Biochemist: The target is an FCD domain-containing protein from Jiangella, possibly a single domain of it: MSTPDALPHPLGTLFADILAARAERRRQAAQKVFDPGAQGAALRESLRALEAYAEALERRRWPVPRQIQQDIRLHRALCQVLRH

The starting binder is a 124-residue nanobody: QVQLVESGGGLVQTGDSLRLSCAASGRLSRIFILGWFRQAPGKERELVAAIIVYNGRTYYADFAKGRFTISRDNAKNMLYLRMSSLKPEDTAVYYCAAINLGGPSSLSGLAVYWGQGTQVTVSS

Computed backbone of the complex, before any changes:
Amino acid sequence: MSTPDALPHPLGTLFADILAARAERRRQAAQKVFDPGAQGAALRESLRALEAYAEALERRRWPVPRQIQQDIRLHRALCQVLRH
Amino acid sequence: QVQLVESGGGLVQTGDSLRLSCAASGRLSRIFILGWFRQAPGKERELVAAIIVYNGRTYYADFAKGRFTISRDNAKNMLYLRMSSLKPEDTAVYYCAAINLGGPSSLSGLAVYWGQGTQVTVSS
């Protein structure tokens, strides 16, 4: 899915949160010292941002892109793995 | 960057056991989670079991607990899934997965490397 350039302001902000959470995960993964707590927190934040964006689309009765749906399912599974 | 090749699938009967293997190669140093997923006809791909690479902890989906065992051989870069007490509802294509949490600049940000899958069919 390409970046939606012309989103209404609330959706644009929510999409930017997805990108910010992704950037934080990449930053944490690049650290020399592995911090599993920080990695888990970053993954949870990515999930929150994805869910918020999908929920906003659903409230507008807009379709949630399949890639977003699949990303949410995968993030949920991985968050369950990392909670243990 | 990472290549995964599954093997060991086949046609078995209810109650049988089967061991799936996954040979991993390529740039494995940034892989955070190794796992098995499955996809039955008409259903979405779902997590079966996973290993957290840095500490070796395992995770199992509810349907897999008590019946399936995930393991790995670090020296050989092999991941295994031993399935016992197989049921017809376990029929699916099983995929090996290697997951890098800080992956490329795709929207998801997760770099998930998938194998081609191995078919497991459990007859009544």

How does it sit?

Structural biologist: Mostly against target helices. Numbered sequentially along the chain, the binder's CDR3 reaches target F15, I68 and L74 through L107 and L110, while its backbone hydrogen-bonds to target R22, R25 and R26. CDR1 and CDR2 cover target F34, V81 and L82, and framework residues meet target R73, L74 and A77. All structures and effects here come from prediction, with no experiment to confirm them.

Biochemist: The first step makes two CDR3 replacements, G103I and L110D. What do the originals touch?

Structural biologist: G103's backbone bonds to target R26, and L110 nestles among target R25, L74, H75 and L78. Computed binding goes down. The pose shifts, I103 leans on target R25, and D110 finds no lasting partner. A carboxylate probably suits that leucine-lined patch poorly, though either replacement could contribute.

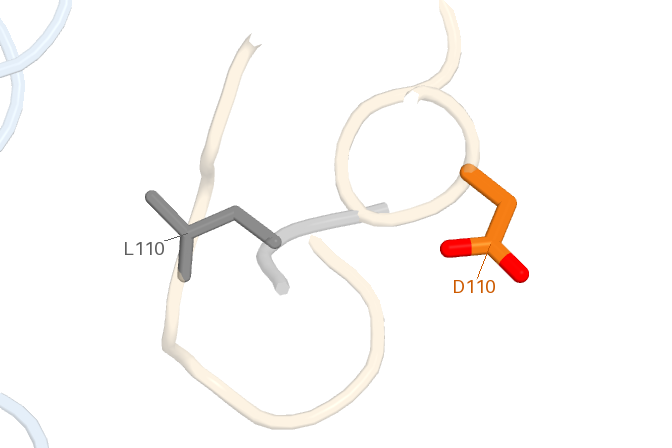
L110D with the old binder overlaid on the new pose, old side chain gray and new orange; target residues, blue in close-ups, are too distant to appear. Each close-up shows one of several predicted models, with close polar atoms joined by dashes; the text goes by what most predictions agree on, which may be fewer bonds.

Biochemist: What about S105E, also in CDR3?

Structural biologist: S105 only grazes target R22 and R26. Predicted affinity holds about level. Despite those arginines, the glutamate forms no stable contact, and the starting design remains the parent sequence.

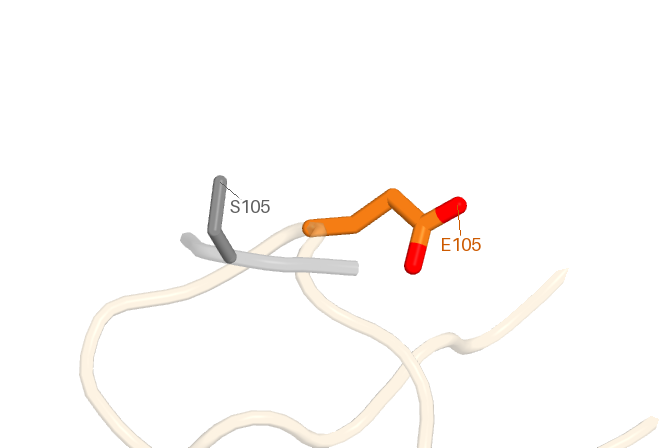
S105E with the old binder overlaid on the new pose and no target residue near enough to draw.

Biochemist: And L107F with S108T?

Structural biologist: L107 touches target F15 and I68, while S108 lies against target D71 and bonds to R25 through its backbone. The pair is predicted to boost binding and becomes the parent sequence. F107 keeps target F15 and gains a backbone bond to R22. T108 hydrogen-bonds to target D71 and contacts F15, I18 and I68. Threonine's extra methyl plausibly fills a hydrophobic recess, but this step cannot apportion credit.

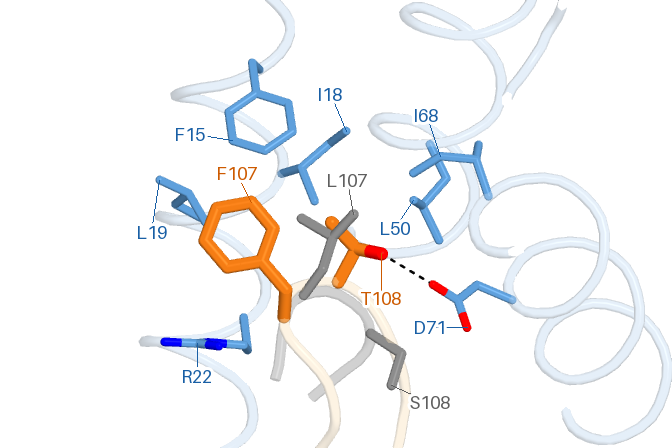
S108T and L107F with target F15, I18, R22, I68 and D71.

Biochemist: Next door, what does G109N do?

Structural biologist: G109 makes backbone hydrogen bonds to target R25 and D71. With asparagine, predicted affinity falls. N109 merely brushes those partners, and binder T108 loses target I18 and I68. The loop may need glycine's small size or backbone freedom to seat itself.

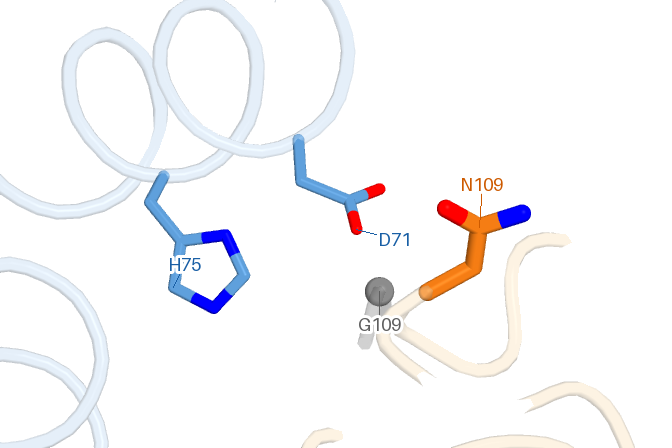
G109N beside target D71 and H75.

Biochemist: Suppose L101Y comes with T108Q.

Structural biologist: In CDR3, L101 rests against target Q39 and L43, its backbone bonded to R25, while T108 has its hydrophobic contacts and its bond to target D71. Computed binding goes down sharply. Y101 meets target F34 and Q39 but lets go of L43 and R25, and Q108 is left with a backbone bond to target R25. Both larger side chains seem to fit poorly.

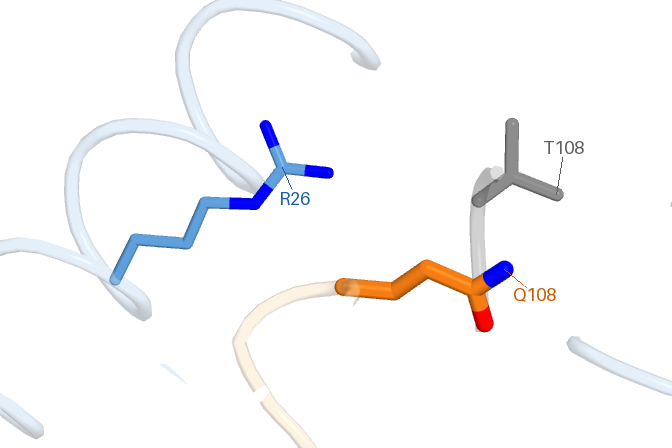
T108Q near target R26, with the old binder overlaid on the new pose.

Biochemist: And L101Y with G109Q?

Structural biologist: The parent's L101 holds target Q39, L43 and R25, and G109 bonds to target R25 and D71. This pair is predicted to diminish binding greatly. Y101 retains only target Q39, Q109 just skims R22, and binder T108 again loses target I18 and I68. Tyrosine is a shared suspect in these two steps, though it is not tested alone.

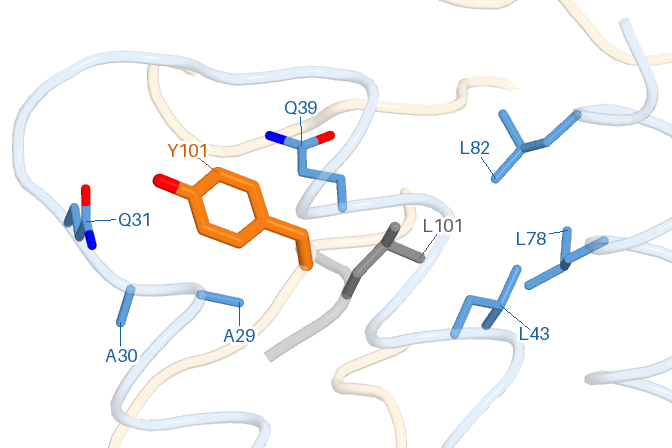
L101Y among target residues including Q39, L43, L78 and L82.

Biochemist: How about Y54G with G109H?

Structural biologist: Y54, in CDR2, lies against target F34 and P36, and G109 supplies its backbone bonds. Predicted affinity falls. G54 hardly reaches target F34, and H109 has only glancing contact with target R22, R25 and D71. Losing the ring and crowding the loop could each cost something.

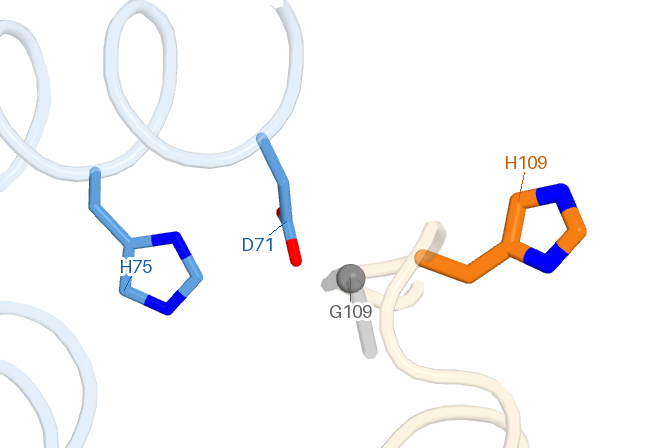
G109H beside target D71 and H75.

Biochemist: What if G109N is combined with L110F?

Structural biologist: Beside the backbone-bonded G109, L110 contacts target R25, L43, L74 and H75. Computed binding goes down steeply. F110 keeps those neighbors and adds target L78, but N109 loses the backbone bonds and binder T108 slips off target I18 and I68. The loss exceeds that of G109N alone, suggesting the ring adds strain despite its extra contact.

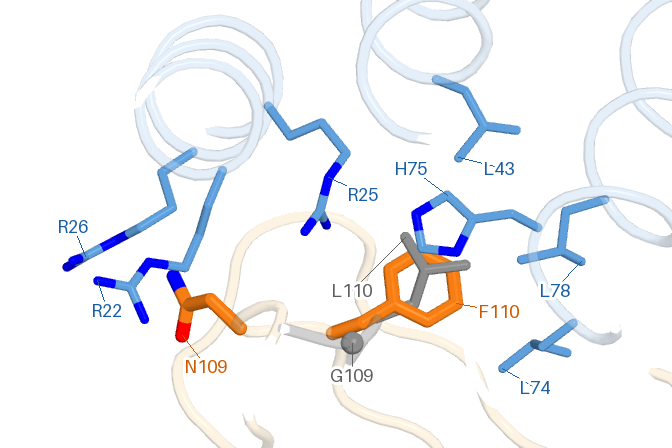
L110F and G109N with target R22, R25, L43, L74, H75 and L78.

Biochemist: Take N100H with T108S.

Structural biologist: N100, in CDR3, scarcely meets target A29, whereas T108 engages target F15, I18, I68 and D71. Together the replacements are predicted to diminish binding. H100 has no consistent partner. S108 still bonds to target D71 but gives up the hydrophobic contacts, which hints at the missing methyl, although histidine may contribute.

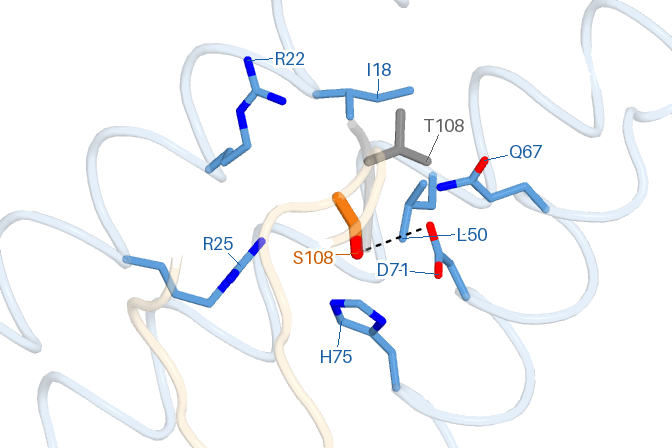
T108S with target I18, R25, L50 and D71.

Biochemist: Over in CDR1, what happens with I33Y?

Structural biologist: I33 touches just target L82. Predicted affinity rises, and tyrosine enters the parent sequence. Y33 spans target L43, L78, V81 and L82 and hydrogen-bonds to the backbone of L78. The ring appears to cover hydrophobic surface that isoleucine leaves open, with the hydroxyl well suited to supply that bond.

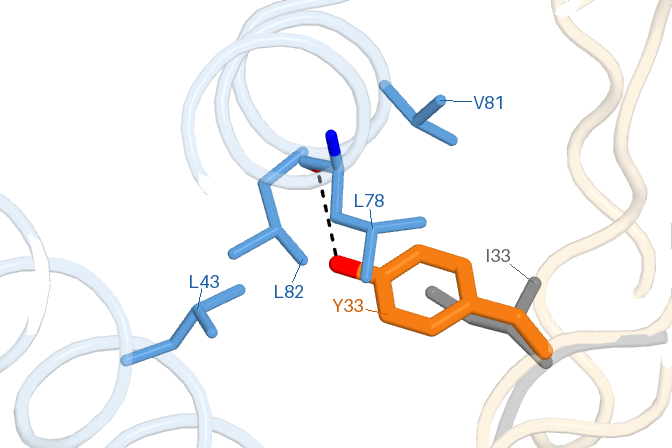
I33Y with target L43, L78, V81 and L82.

Biochemist: Then Y33I together with Y54G?

Structural biologist: Y33 has the contacts just described, and Y54 covers target F34 and P36. Computed binding goes down. I33 touches target L78, V81 and L82 but lacks L43 and the hydrogen bond, while G54 makes only faint contact with target F34. Undoing Y33 could account for the loss, so Y54's share is uncertain.

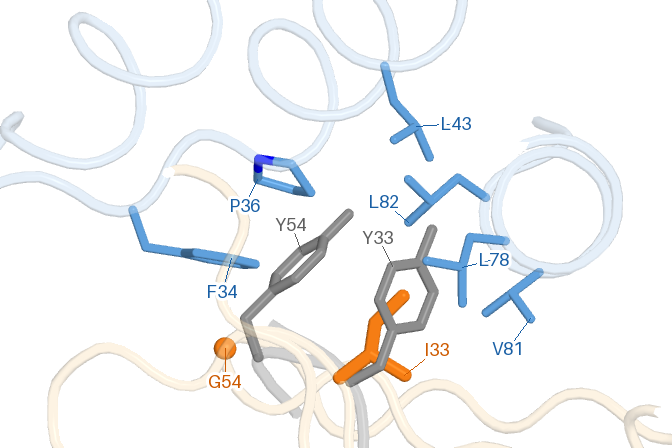
Y33I and Y54G with target F34, P36, L43, L78, V81 and L82.

Biochemist: What comes of N100D with F107L?

Structural biologist: N100 is marginally in touch with target A29. F107 sits against target F15 and L19, with a backbone bond to R22. Computed binding goes up, and both replacements join the parent sequence. L107 keeps F15 and L19, while D100 has no persistent contact. Binder S105 now bonds to target R22, and binder G103 to target R26. The loop may settle better, or the negative charge may suit this arginine-rich target, but neither replacement is isolated.

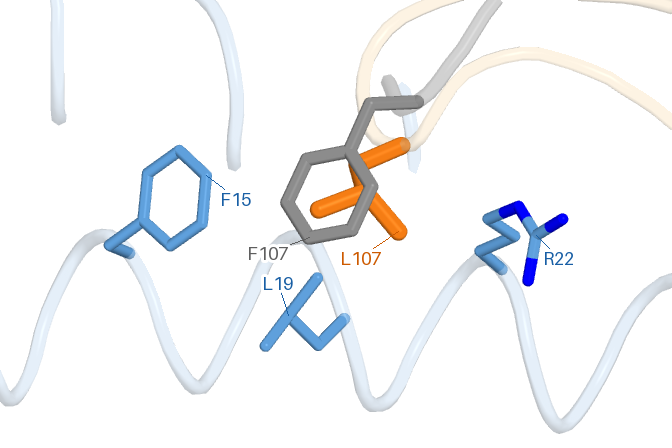
F107L with target F15, L19 and R22.

Biochemist: And A50I with L107Y?

Structural biologist: Binder A50, in CDR2, touches target V81, and L107 contacts target F15 and L19. Predicted affinity falls a long way. The pose is too uncertain to assign contacts, so the structure offers no explanation.

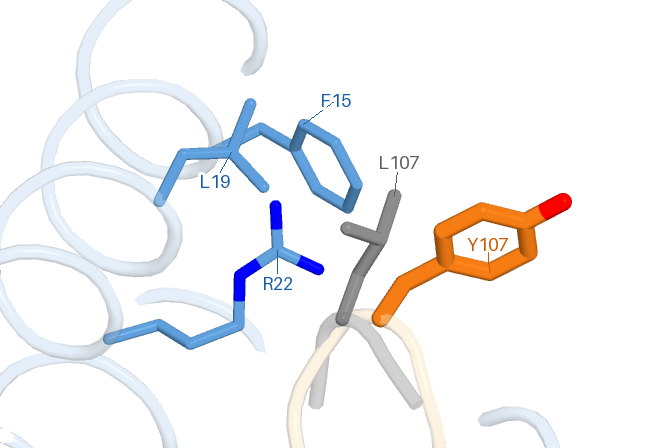
L107Y with target F15, L19 and R22.

Biochemist: Does L101R change much?

Structural biologist: L101 lies against target Q39 and L43 and bonds to R25 through its backbone. Arginine is predicted to diminish binding severely. It meets target A29 and F34 instead, and binder Y33 loses target L43 and its bond to L78. As with tyrosine at 101, contact with L43 disappears, suggesting that this site favors a compact aliphatic side chain.

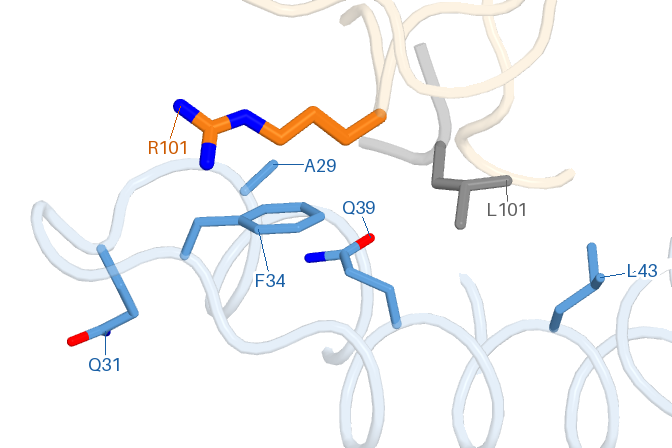
L101R with target A29, Q31, F34, Q39 and L43.

Biochemist: What about A50I by itself?

Structural biologist: The alanine's partner is target V81. Computed binding goes down heavily. I50 reaches target L78, but binder Y33, E44 and Y59 lose target L82, R73 and H84, respectively. The extra bulk probably wedges the surfaces apart, and it could also account for the earlier result with L107Y.

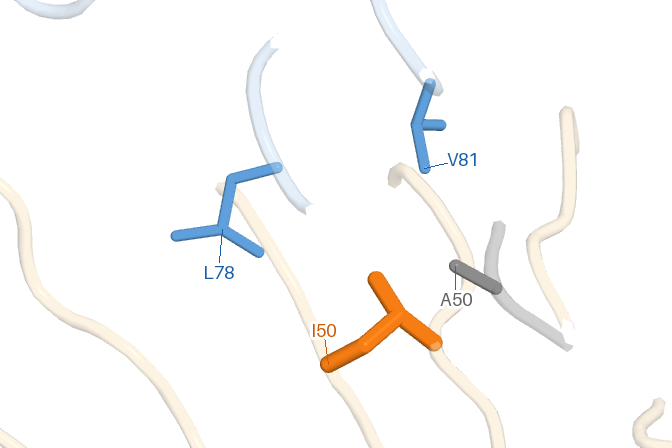
A50I with target L78 and V81.

Biochemist: Consider Y59T with S105E.

Structural biologist: Y59, in CDR2, stretches across target Q80, V81 and H84, and S105 now hydrogen-bonds to target R22. Predicted affinity falls markedly. T59 keeps only V81, E105 has no settled partner, and binder A50 loses target V81. S105E made little difference earlier, which points toward the lost ring, but serine has since gained bonds, so both may matter.

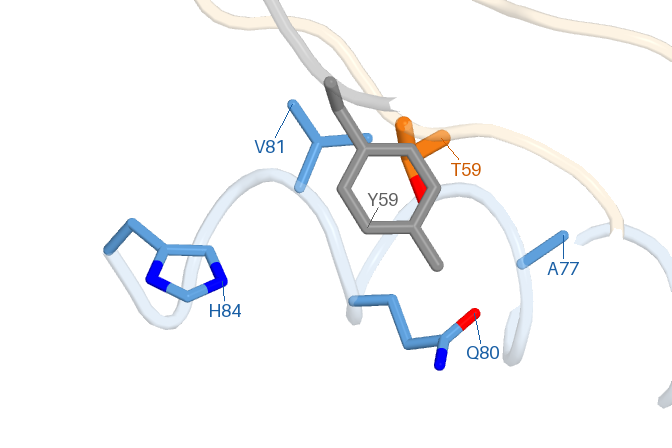
Y59T with target A77, Q80, V81 and H84.

Biochemist: And S105L with S106G?

Structural biologist: Both serines bond to target R22 through their backbones, and S105 uses its side chain too. The pair is predicted to diminish binding substantially. G106 preserves its bond, whereas L105 makes no reliable contact. Losing the S105 bonds is a plausible cause, and glycine may also loosen the loop.

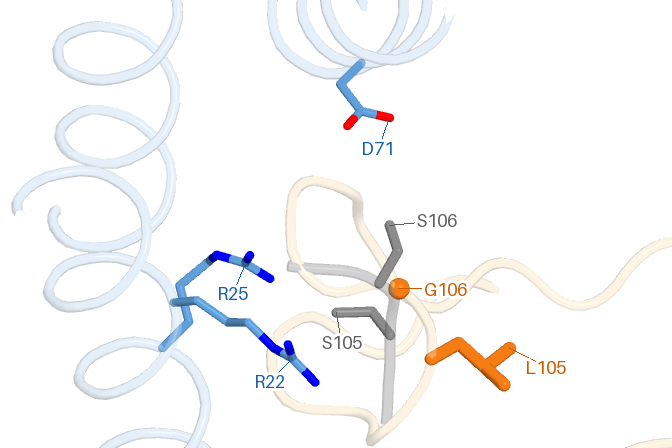
S105L and S106G with target R22, R25 and D71.

Biochemist: What does T108S do alone?

Structural biologist: In this parent, T108 contacts target F15, L50 and I68 and hydrogen-bonds to D71. Computed binding goes down. S108 stays against target D71 and makes a backbone bond to R25, but the hydrophobic contacts vanish, and binder S105 releases target R22. This isolates threonine's advantage, most likely its methyl filling the recess.

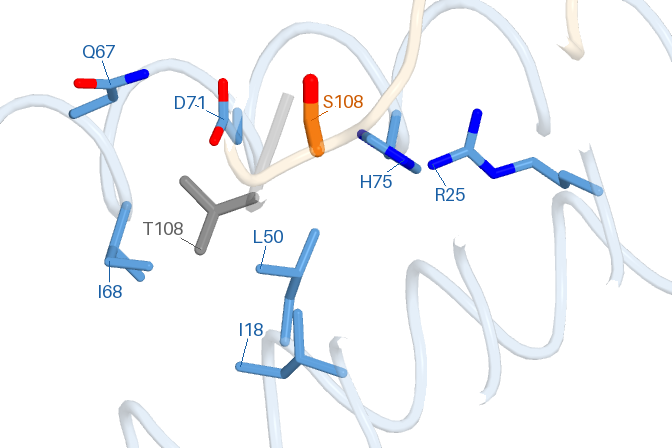
T108S with target I18, R25, L50, I68 and D71.

Biochemist: Which design comes out best overall?

Structural biologist: The one carrying I33Y, N100D and S108T, with position 107 back to leucine. Its interface is confidently modelled, and its predicted affinity is far above that of the start: QVQLVESGGGLVQTGDSLRLSCAASGRLSRIFYLGWFRQAPGKERELVAAIIVYNGRTYYADFAKGRFTISRDNAKNMLYLRMSSLKPEDTAVYYCAAIDLGGPSSLTGLAVYWGQGTQVTVSS

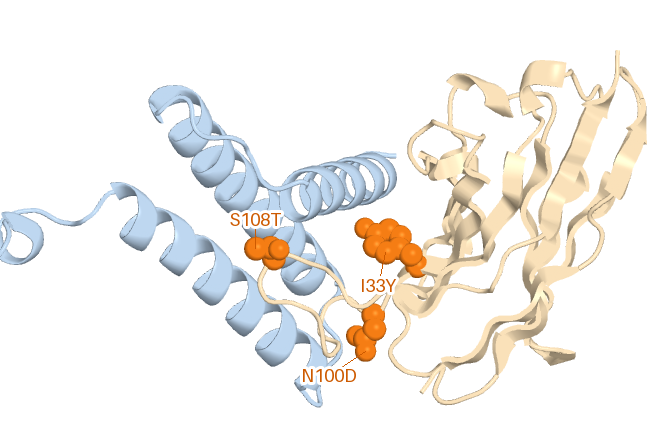
The final complex, target pale blue and binder pale orange, with side chains that differ from the start as orange spheres.

Biochemist: So what does this target want from a binder?

Structural biologist: The predictions favor tyrosine at binder position 33, covering target L43, L78, V81 and L82, and threonine at 108, combining hydrophobic contact near target F15 and I68 with a bond to D71. They favor staying small at binder A50 and G109, and keeping leucine at 101 and 110 around target L43. Less certainly, since the evidence comes from paired replacements, they favor tyrosines at 54 and 59, aspartate at 100, a hydrophobic residue such as leucine at 107, and serines at 105 and 106 facing target R22. They disfavor extra bulk at 50 or 109, charged or aromatic replacements at 101 or 110, and changes that disturb CDR3's backbone bonds to target R25.